The starting design was a 93-residue helical minibinder modelled against a DUF6908 domain-containing protein from Halobacteria. The structures were predictions, and every binding outcome below was computed from them rather than measured.

Target: MKVVQEILAQFGIHSIEQMDVNESYTVEVPGYNDLTIEKVGQQQISVAHHYVQRCDLMCDPEIVFRVENGEWVPIEYTQHPRVYQRDEDGLQLNGFIERWDRNLRQQGFVEAAEK

Starting design: SPLAELERFLARYMSPEDAREVVEMHRSIEAYPLITPSHVRKFMKKVGERAAKHFGLPDNVTYRVLAEVKERSDGMSLSEIARAVARRLKAEQ

The predicted pose of the binder on its target:
């Protein structure tokens, strides 16, 4: 997720070790669901779009990455209300992640994070 | 009911309005056909933020408490998690 790493860099975050667990950053772009980047484990970062619905519980999607030596491996995918996948060795999401990364850039999430 | 009991408990650790919102979130999660780790994380964070606001605790303390409760939360119900988070944050004030 290149866009996500660019966004974190704008918040001064250049490695996962600089974040505390549960530390999060949210980027808002009018017309799109908010993007939240959160450290959810010692070596794990969650990237999610959230709907403002049902107490902000809906995500479409959320991917949890294991981050080691700058390598981001998708290990958990959630799309409420019915989709949940986990694979500690890595989910096969490369095409989706590439498209999502491209969409986030075109939608202006990098530019919005500069504030 | 168990949620009414949770709401009365939480009102000692956050505003009555915040306690109602937490219980409504609990009810919303229970209505899902599949409860996920994402649901649990969001619920824990909501409880933690509301109780920490009430006790005037900084984010770093709040996040440390959330991580501590998460580490021992295996097998706990949402109600048990909420009570554990609230009690631990009060102990930090």
């Amino acid at each position: 997720m290149k866009v996500v790493q660019e966004i974190l860099a704008q918040f001064g975050i250049h490695s996962i070790e600089q974040m505390d667990v549960n530390e999060s950053y949210t980027v808002e772009v009018p017309g799109y669901n908010d993007l939240t980047i959160e450290k959810v484990g010692q070596q794990q970062i969650s990237v999610a779009h959230h709907y403002v619905q049902r107490c902000d519980l809906m995500c479409d999607p959320e991917i949890v990455f294991r981050v080691e030596n700058g390598e981001w491996v998708p290990i958990e995918y959630t799309q409420h209300p019915r989709v949940y996948q986990r694979d500690e060795d890595g989910l096969q999401l490369n095409g989706f992640i590439e498209r999502w990364d491209r969409n986030l850039r075109q939608q202006g999430f990098v530019e919005a994070a500069e504030k | 009911s168990p949620l009414a009991e949770l709401e009365r408990f939480l009102a000692r650790y956050m505003s009555p309005e915040d306690a109602r919102e937490v219980v409504e979130m609990h009810r919303s999660i229970e209505a899902y056909p599949l409860i996920t780790p994402s649901h649990v994380r969001k619920f824990m964070k909501k409880v933690g933020e509301r109780a920490a606001k009430h006790f005037g605790l900084p984010d770093n303390v709040t996040y440390r408490v959330l991580a501590e409760v998460k580490e021992r939360s295996d097998g706990m119900s949402l109600s048990e998690i909420a009570r554990a988070v609230a009690r631990r944050l009060k102990a930090e004030q």

The binder lay across several target strands and their loops. M25 and I29, on its helix 2, rested against the target's L57, and the following loop reached the target's P81 and R82. On helix 3, H39 hydrogen-bonded to the target's H80, while R41, K42 and K45 paired with target glutamates. Y63, on helix 4, lay against the target's N22 and E23.

Each trial mutated the binder in the working design, the best version so far. Mutations were carried forward only where noted.

## Trial 1

E24M and S28E were evaluated together. Predicted verdict: a large gain. On helix 2, S28 had only grazed the target's R54 and L57, whereas glutamate packed against both and formed a salt bridge with R54. Position 24 went from no steady contact to brushing the target's C55. The new charge pair was the likelier contributor, though neither mutation was tested alone. Both were kept.

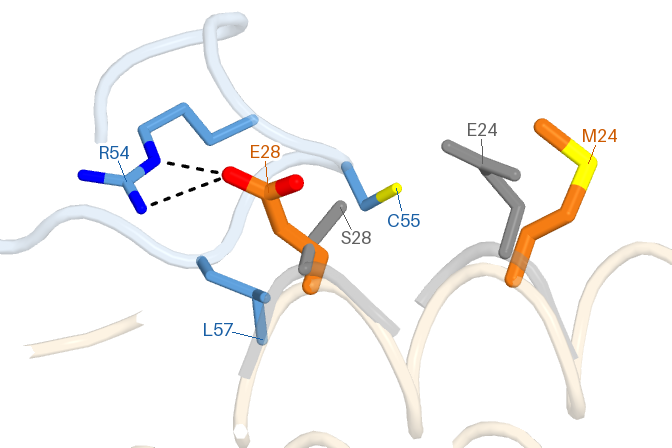
S28E and E24M beside target R54, C55 and L57, with old side chains gray, new ones orange and target residues blue. These views use one predicted model apiece and draw its polar contacts as dashes; a bond that most other predictions lack is treated as absent in the text.

## Trial 2

With D59P and K70Q, predicted binding worsened greatly. On helix 4, position 59 made no steady contact in either form, and position 70 only skimmed the target's V40 in both. Proline may have strained the helix, but the contacts offered no explanation.

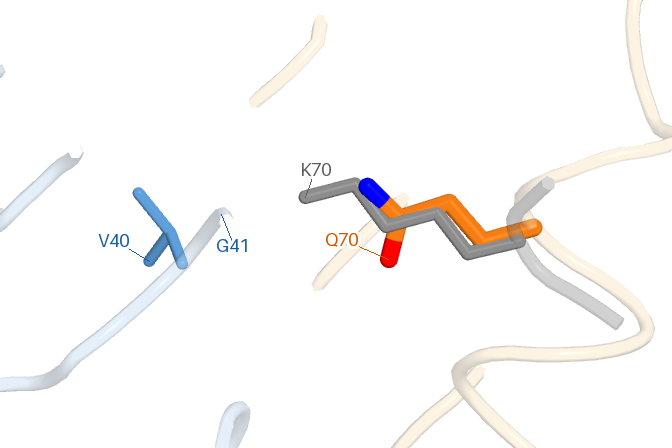
K70Q beside target V40 and G41.

## Trial 3

P33K and K45I sharply decreased predicted affinity, and the variant could not be placed reliably on the target. Loop residue P33 had packed against the target's P81 and R82, so lysine there risked repelling the arginine. K45 had bonded to the target's N22 backbone, S24 and E38, polar interactions that isoleucine cannot supply. Either mutation could have been responsible.

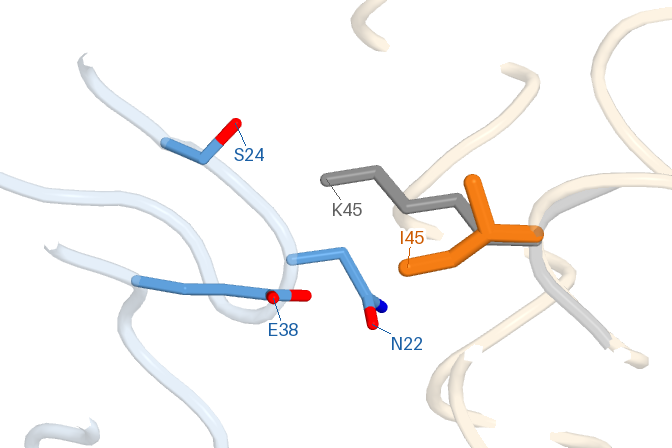
K45I, laid onto the earlier design's pose, with target N22, S24 and E38.

## Trial 4

The M25Q and S38R variant was predicted to bind more weakly than the working design. On helix 3, R38 turned a marginal contact into a salt bridge with the target's E62. Q25 traded packing against the target's C55 and L57 for a hydrogen bond to D56, and the binder's I29 and Y32 also left L57. The added polar bonds apparently could not replace that hydrophobic cover.

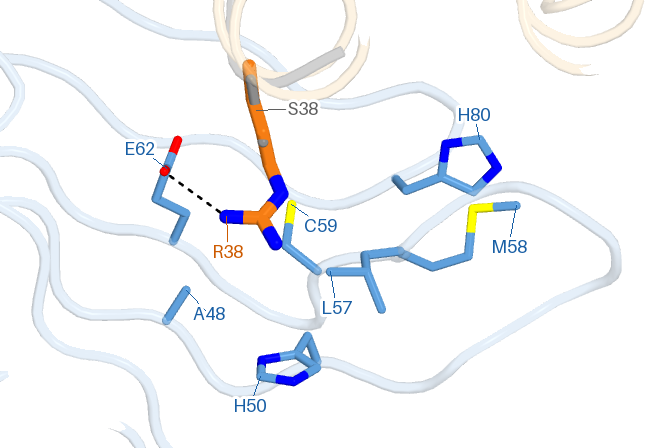
S38R among target residues including L57, C59, E62 and H80.

## Trial 5

R41K was evaluated alone. Predicted verdict: a large loss, with no dependable docked structure. Arginine had packed on the target's V40 and formed salt bridges with E62 and E76. Lysine retained the charge, which suggested that the site needed arginine's reach and its broad, hydrogen-bonding guanidinium group.

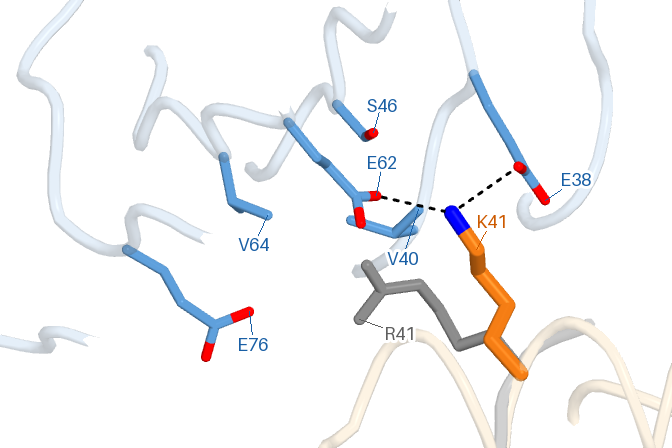
R41K near target V40, E62 and E76.

## Trial 6

After P33F and K45N, modelled binding worsened. F33 retained the target's R82 but not P81. The shorter, neutral N45 made one hydrogen bond to the target's E38 in place of lysine's salt bridge and bonds to N22 and S24. The binder's M25, I29 and Y32 also came off the target's L57, so the cost may have been spread across the interface.

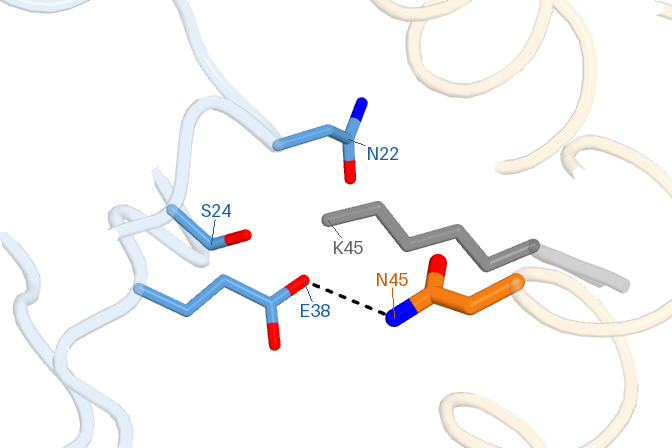
K45N beside target N22, S24 and E38.

## Trial 7

L34W and K45H greatly lowered computed affinity and left the binder's placement uncertain. Loop residue L34 had rested on the target's R82, where tryptophan may have been too bulky. Histidine, short and mostly neutral, was probably a poor substitute for lysine beside the target's E38. The two effects were not separated.

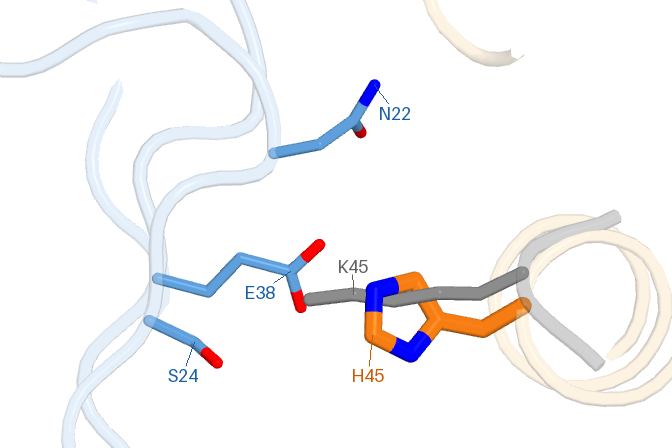
K45H with target N22, S24 and E38.

## Trial 8

The R72I variant was expected to bind far more weakly than the working design. Neither residue at this helix 4 position steadily touched the target. Elsewhere, K42 exchanged backbone hydrogen bonds with the target's D56 and L57 for packing on H50, and A67 left the target's V21. Any effect was presumably indirect, through the binder's own structure.

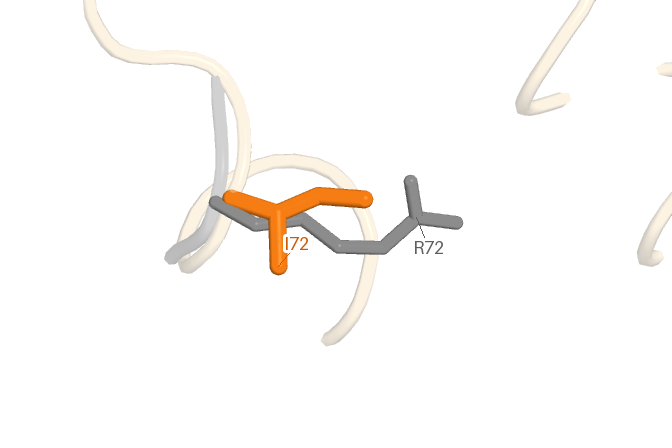
R72I, with no target residue near enough to draw.

## Trial 9

S38Q and Y63A were evaluated as a pair. Predicted verdict: a large loss, with no trustworthy arrangement of the complex. Alanine removed the ring that had lain on the target's N22 and E23. Glutamine may also have crowded the space beside the target's C59, E62 and H80, which serine had only brushed.

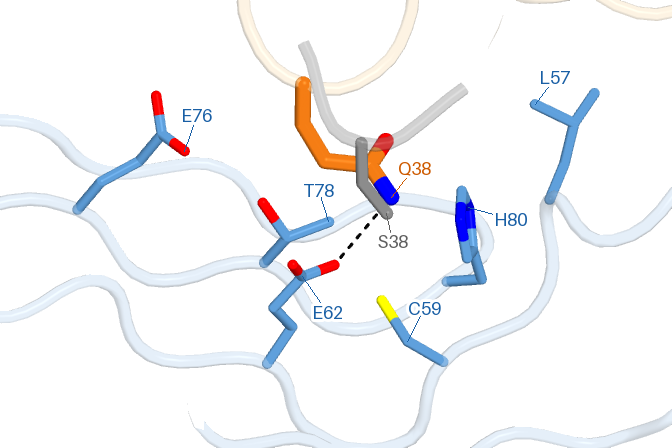
S38Q near target C59, E62 and H80.

## Trial 10

With Y32Q, predicted binding improved. The loop tyrosine had packed against the target's L57, M58, H80 and P81, while glutamine kept only M58. The binder's A67 also lost the target's V21. A slimmer side chain may have let the loop settle more comfortably, but the contacts did not account for the gain. Y32Q joined the working design.

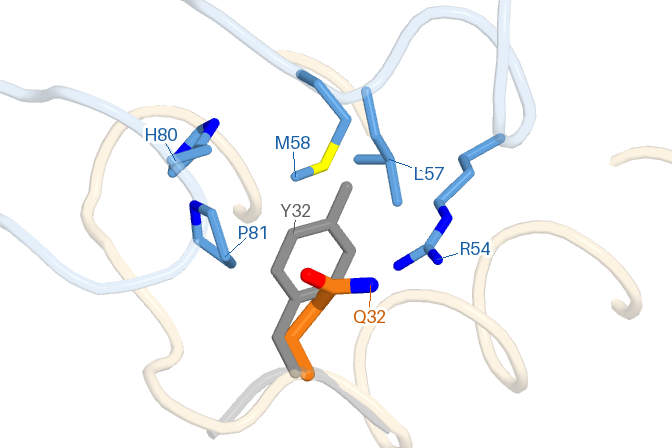
Y32Q beside target L57, M58, H80 and P81.

## Trial 11

H26A strongly decreased modelled affinity. This helix 2 position had no steady target contact before or after, yet T36 and H39 both lost their hydrogen bonds to the target's H80, and Q32 shifted from the target's M58 to H80. The histidine may have supported the interface from within the binder.

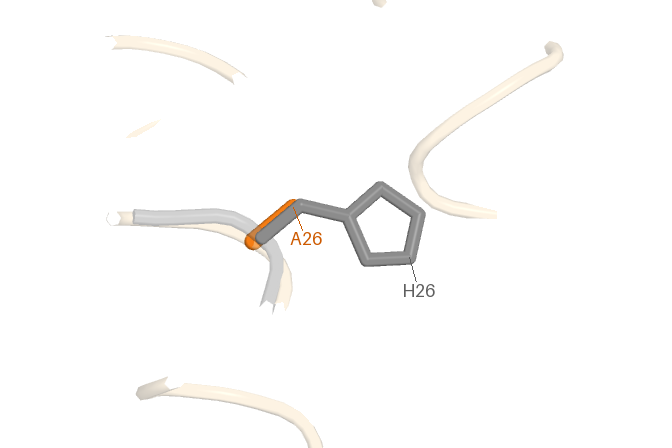
H26A, with no target residue within drawing range.

## Trial 12

The A67S variant's predicted binding was on par with that of the working design. On helix 4, a faint contact with the target's N22 became a hydrogen bond. Such a bond may merely replace one to water, and A67 was retained.

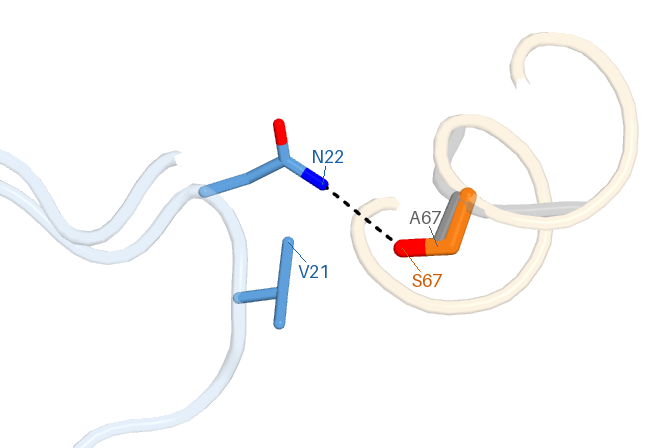
A67S beside target V21 and N22.

## Trial 13

M44R and K70H were evaluated together. Predicted verdict: a gain. Position 44, on helix 3, had no steady target contact in either form, and H70 gave up lysine's hydrogen bond to the target's V40 backbone. R41 also lost its salt bridge with the target's E76, and K42 its bond to the target's L57 backbone. These losses left the improvement unexplained. Both mutations were kept.

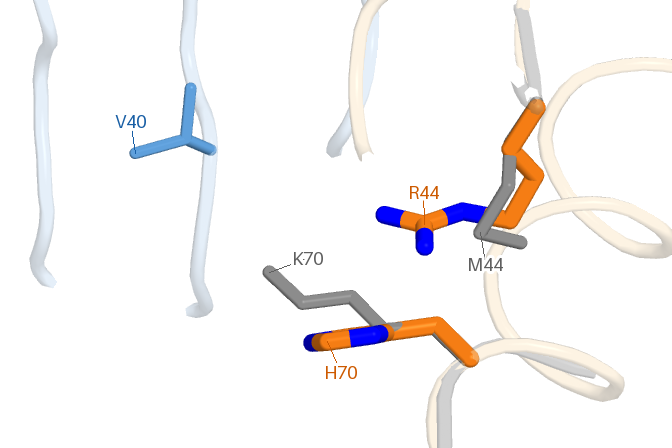
K70H and M44R, with target V40.

## Trial 14

Following Q32N, computed binding worsened. One methylene shorter, asparagine only grazed the target's M58 and P81, where glutamine had packed on M58. L34 and H39 also lost their packing on the target's R82 and L57, respectively. Glutamine seemed to offer enough reach without tyrosine's bulk.

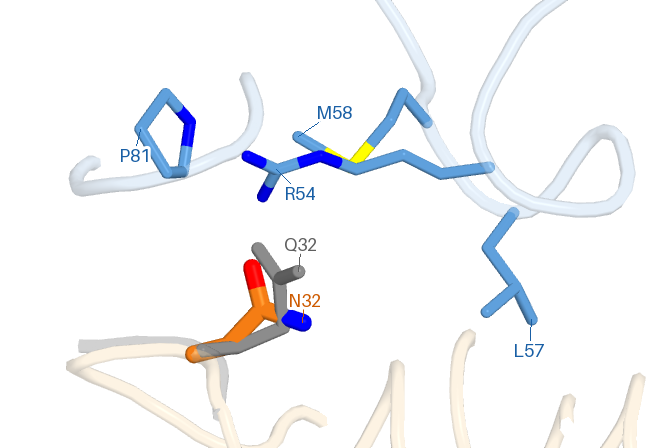
Q32N near target M58 and P81.

## Trial 15

Y63Q greatly reduced predicted affinity. Glutamine preserved the backbone hydrogen bond and packing with the target's N22 but lost E23. This single mutation suggested that the broad aromatic side chain mattered, beyond the backbone bond.

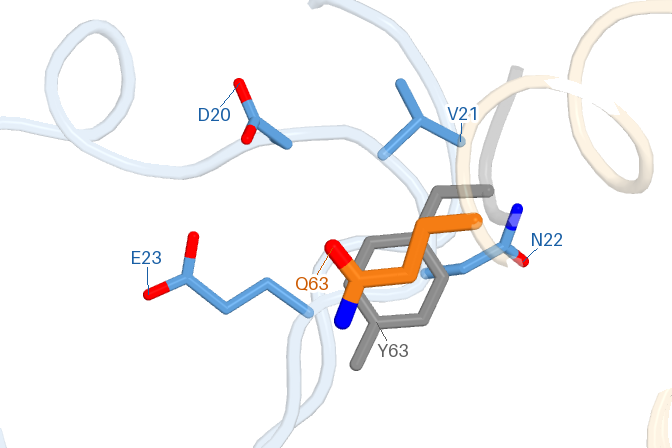
Y63Q beside target N22 and E23.

## Trial 16

The E21D and L34Y variant was predicted to bind much more weakly than the working design. Position 21, on helix 2, made no steady contact either way, while Y34 packed on the target's Y84 instead of R82. As with tryptophan, a large ring may have fitted the loop poorly, though aspartate could also have weakened the helix.

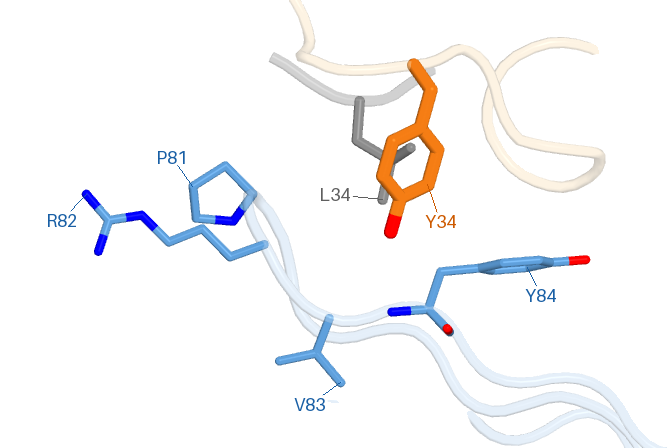
L34Y near target R82 and Y84.

## Trial 17

P37M and L66Y were evaluated jointly. Predicted verdict: a large loss. Both positions kept their target partners, Y84 and N22 respectively, but Y63 lost its backbone hydrogen bond to N22. R41 regained the target's E76 while approaching the like-charged R86. The larger side chains may have nudged helices 3 and 4 out of position.

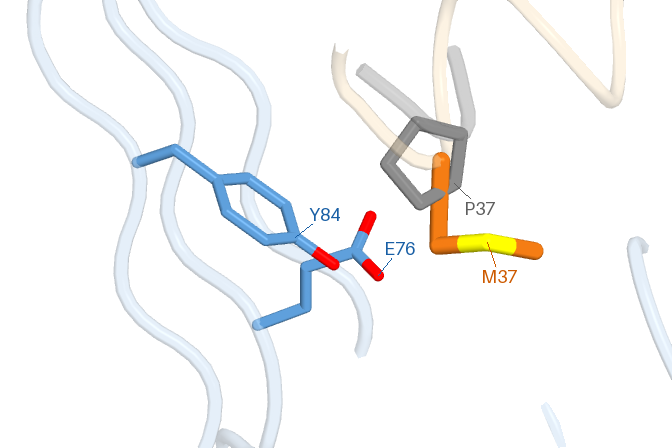
P37M beside target E76 and Y84.

## Trial 18

With S38A, predicted binding held. Alanine touched the target's C59, E62 and H80 as lightly as serine had, suggesting that the hydroxyl was dispensable. S38 stayed in the working design.

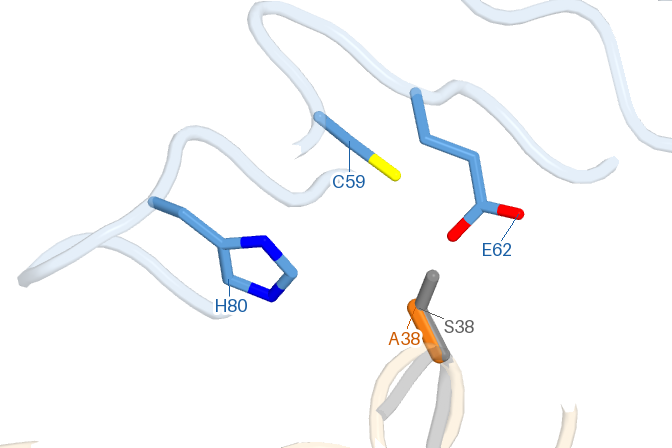
S38A near target C59, E62 and H80.

## Trial 19

M25S and P33M decreased expected affinity. Like glutamine earlier, S25 swapped packing on the target's C55 and L57 for a hydrogen bond to D56, and I29 and H39 also left L57. M33 had no steady contact where proline had met the target's P81 and R82. Lost packing at either position could have contributed.

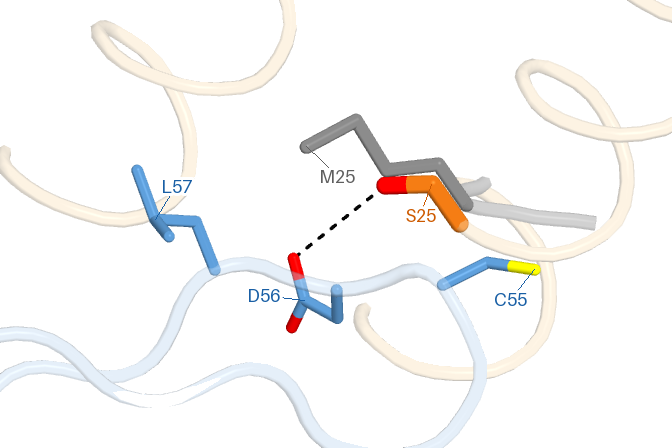
M25S beside target C55, D56 and L57.

## The best design

The best design carried E24M, S28E, Y32Q, M44R and K70H. Its modelled interface was confident, and its predicted binding was far stronger than that of the starting design.

Final design: SPLAELERFLARYMSPEDAREVVMMHREIEAQPLITPSHVRKFRKKVGERAAKHFGLPDNVTYRVLAEVHERSDGMSLSEIARAVARRLKAEQ

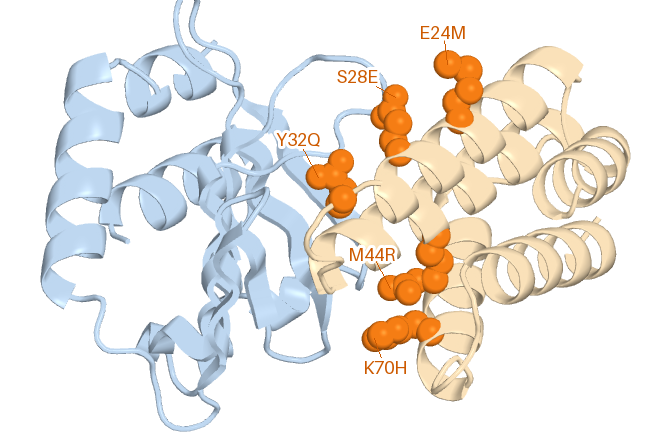
The final complex, with the target pale blue, the binder pale orange and side chains differing from the start as orange spheres.

## What the target wanted

The predictions favored hydrophobic cover over the target's L57, supplied by M25 and I29, with an acidic E28 alongside to meet the target's R54. In the binder's loop, they preferred glutamine at 32 against the target's M58, with compact P33 and L34 by its P81 and R82. T36 and H39 provided hydrogen bonds to the target's H80.

The target's acidic strands were best met by long, basic side chains: arginine specifically at 41 for E62, and lysine at 45 for E38. The models also favored an aromatic Y63 over the target's N22 and E23, and a small residue at binder position 38.

Polar replacements at 25, large rings at 34, and substitutions at 33 or 45 all accompanied weaker predicted binding, although each was tried alongside another mutation. The predictions also argued against trading packing for extra hydrogen bonds, and against assuming that residues without target contacts, such as H26 and R72, were free to change.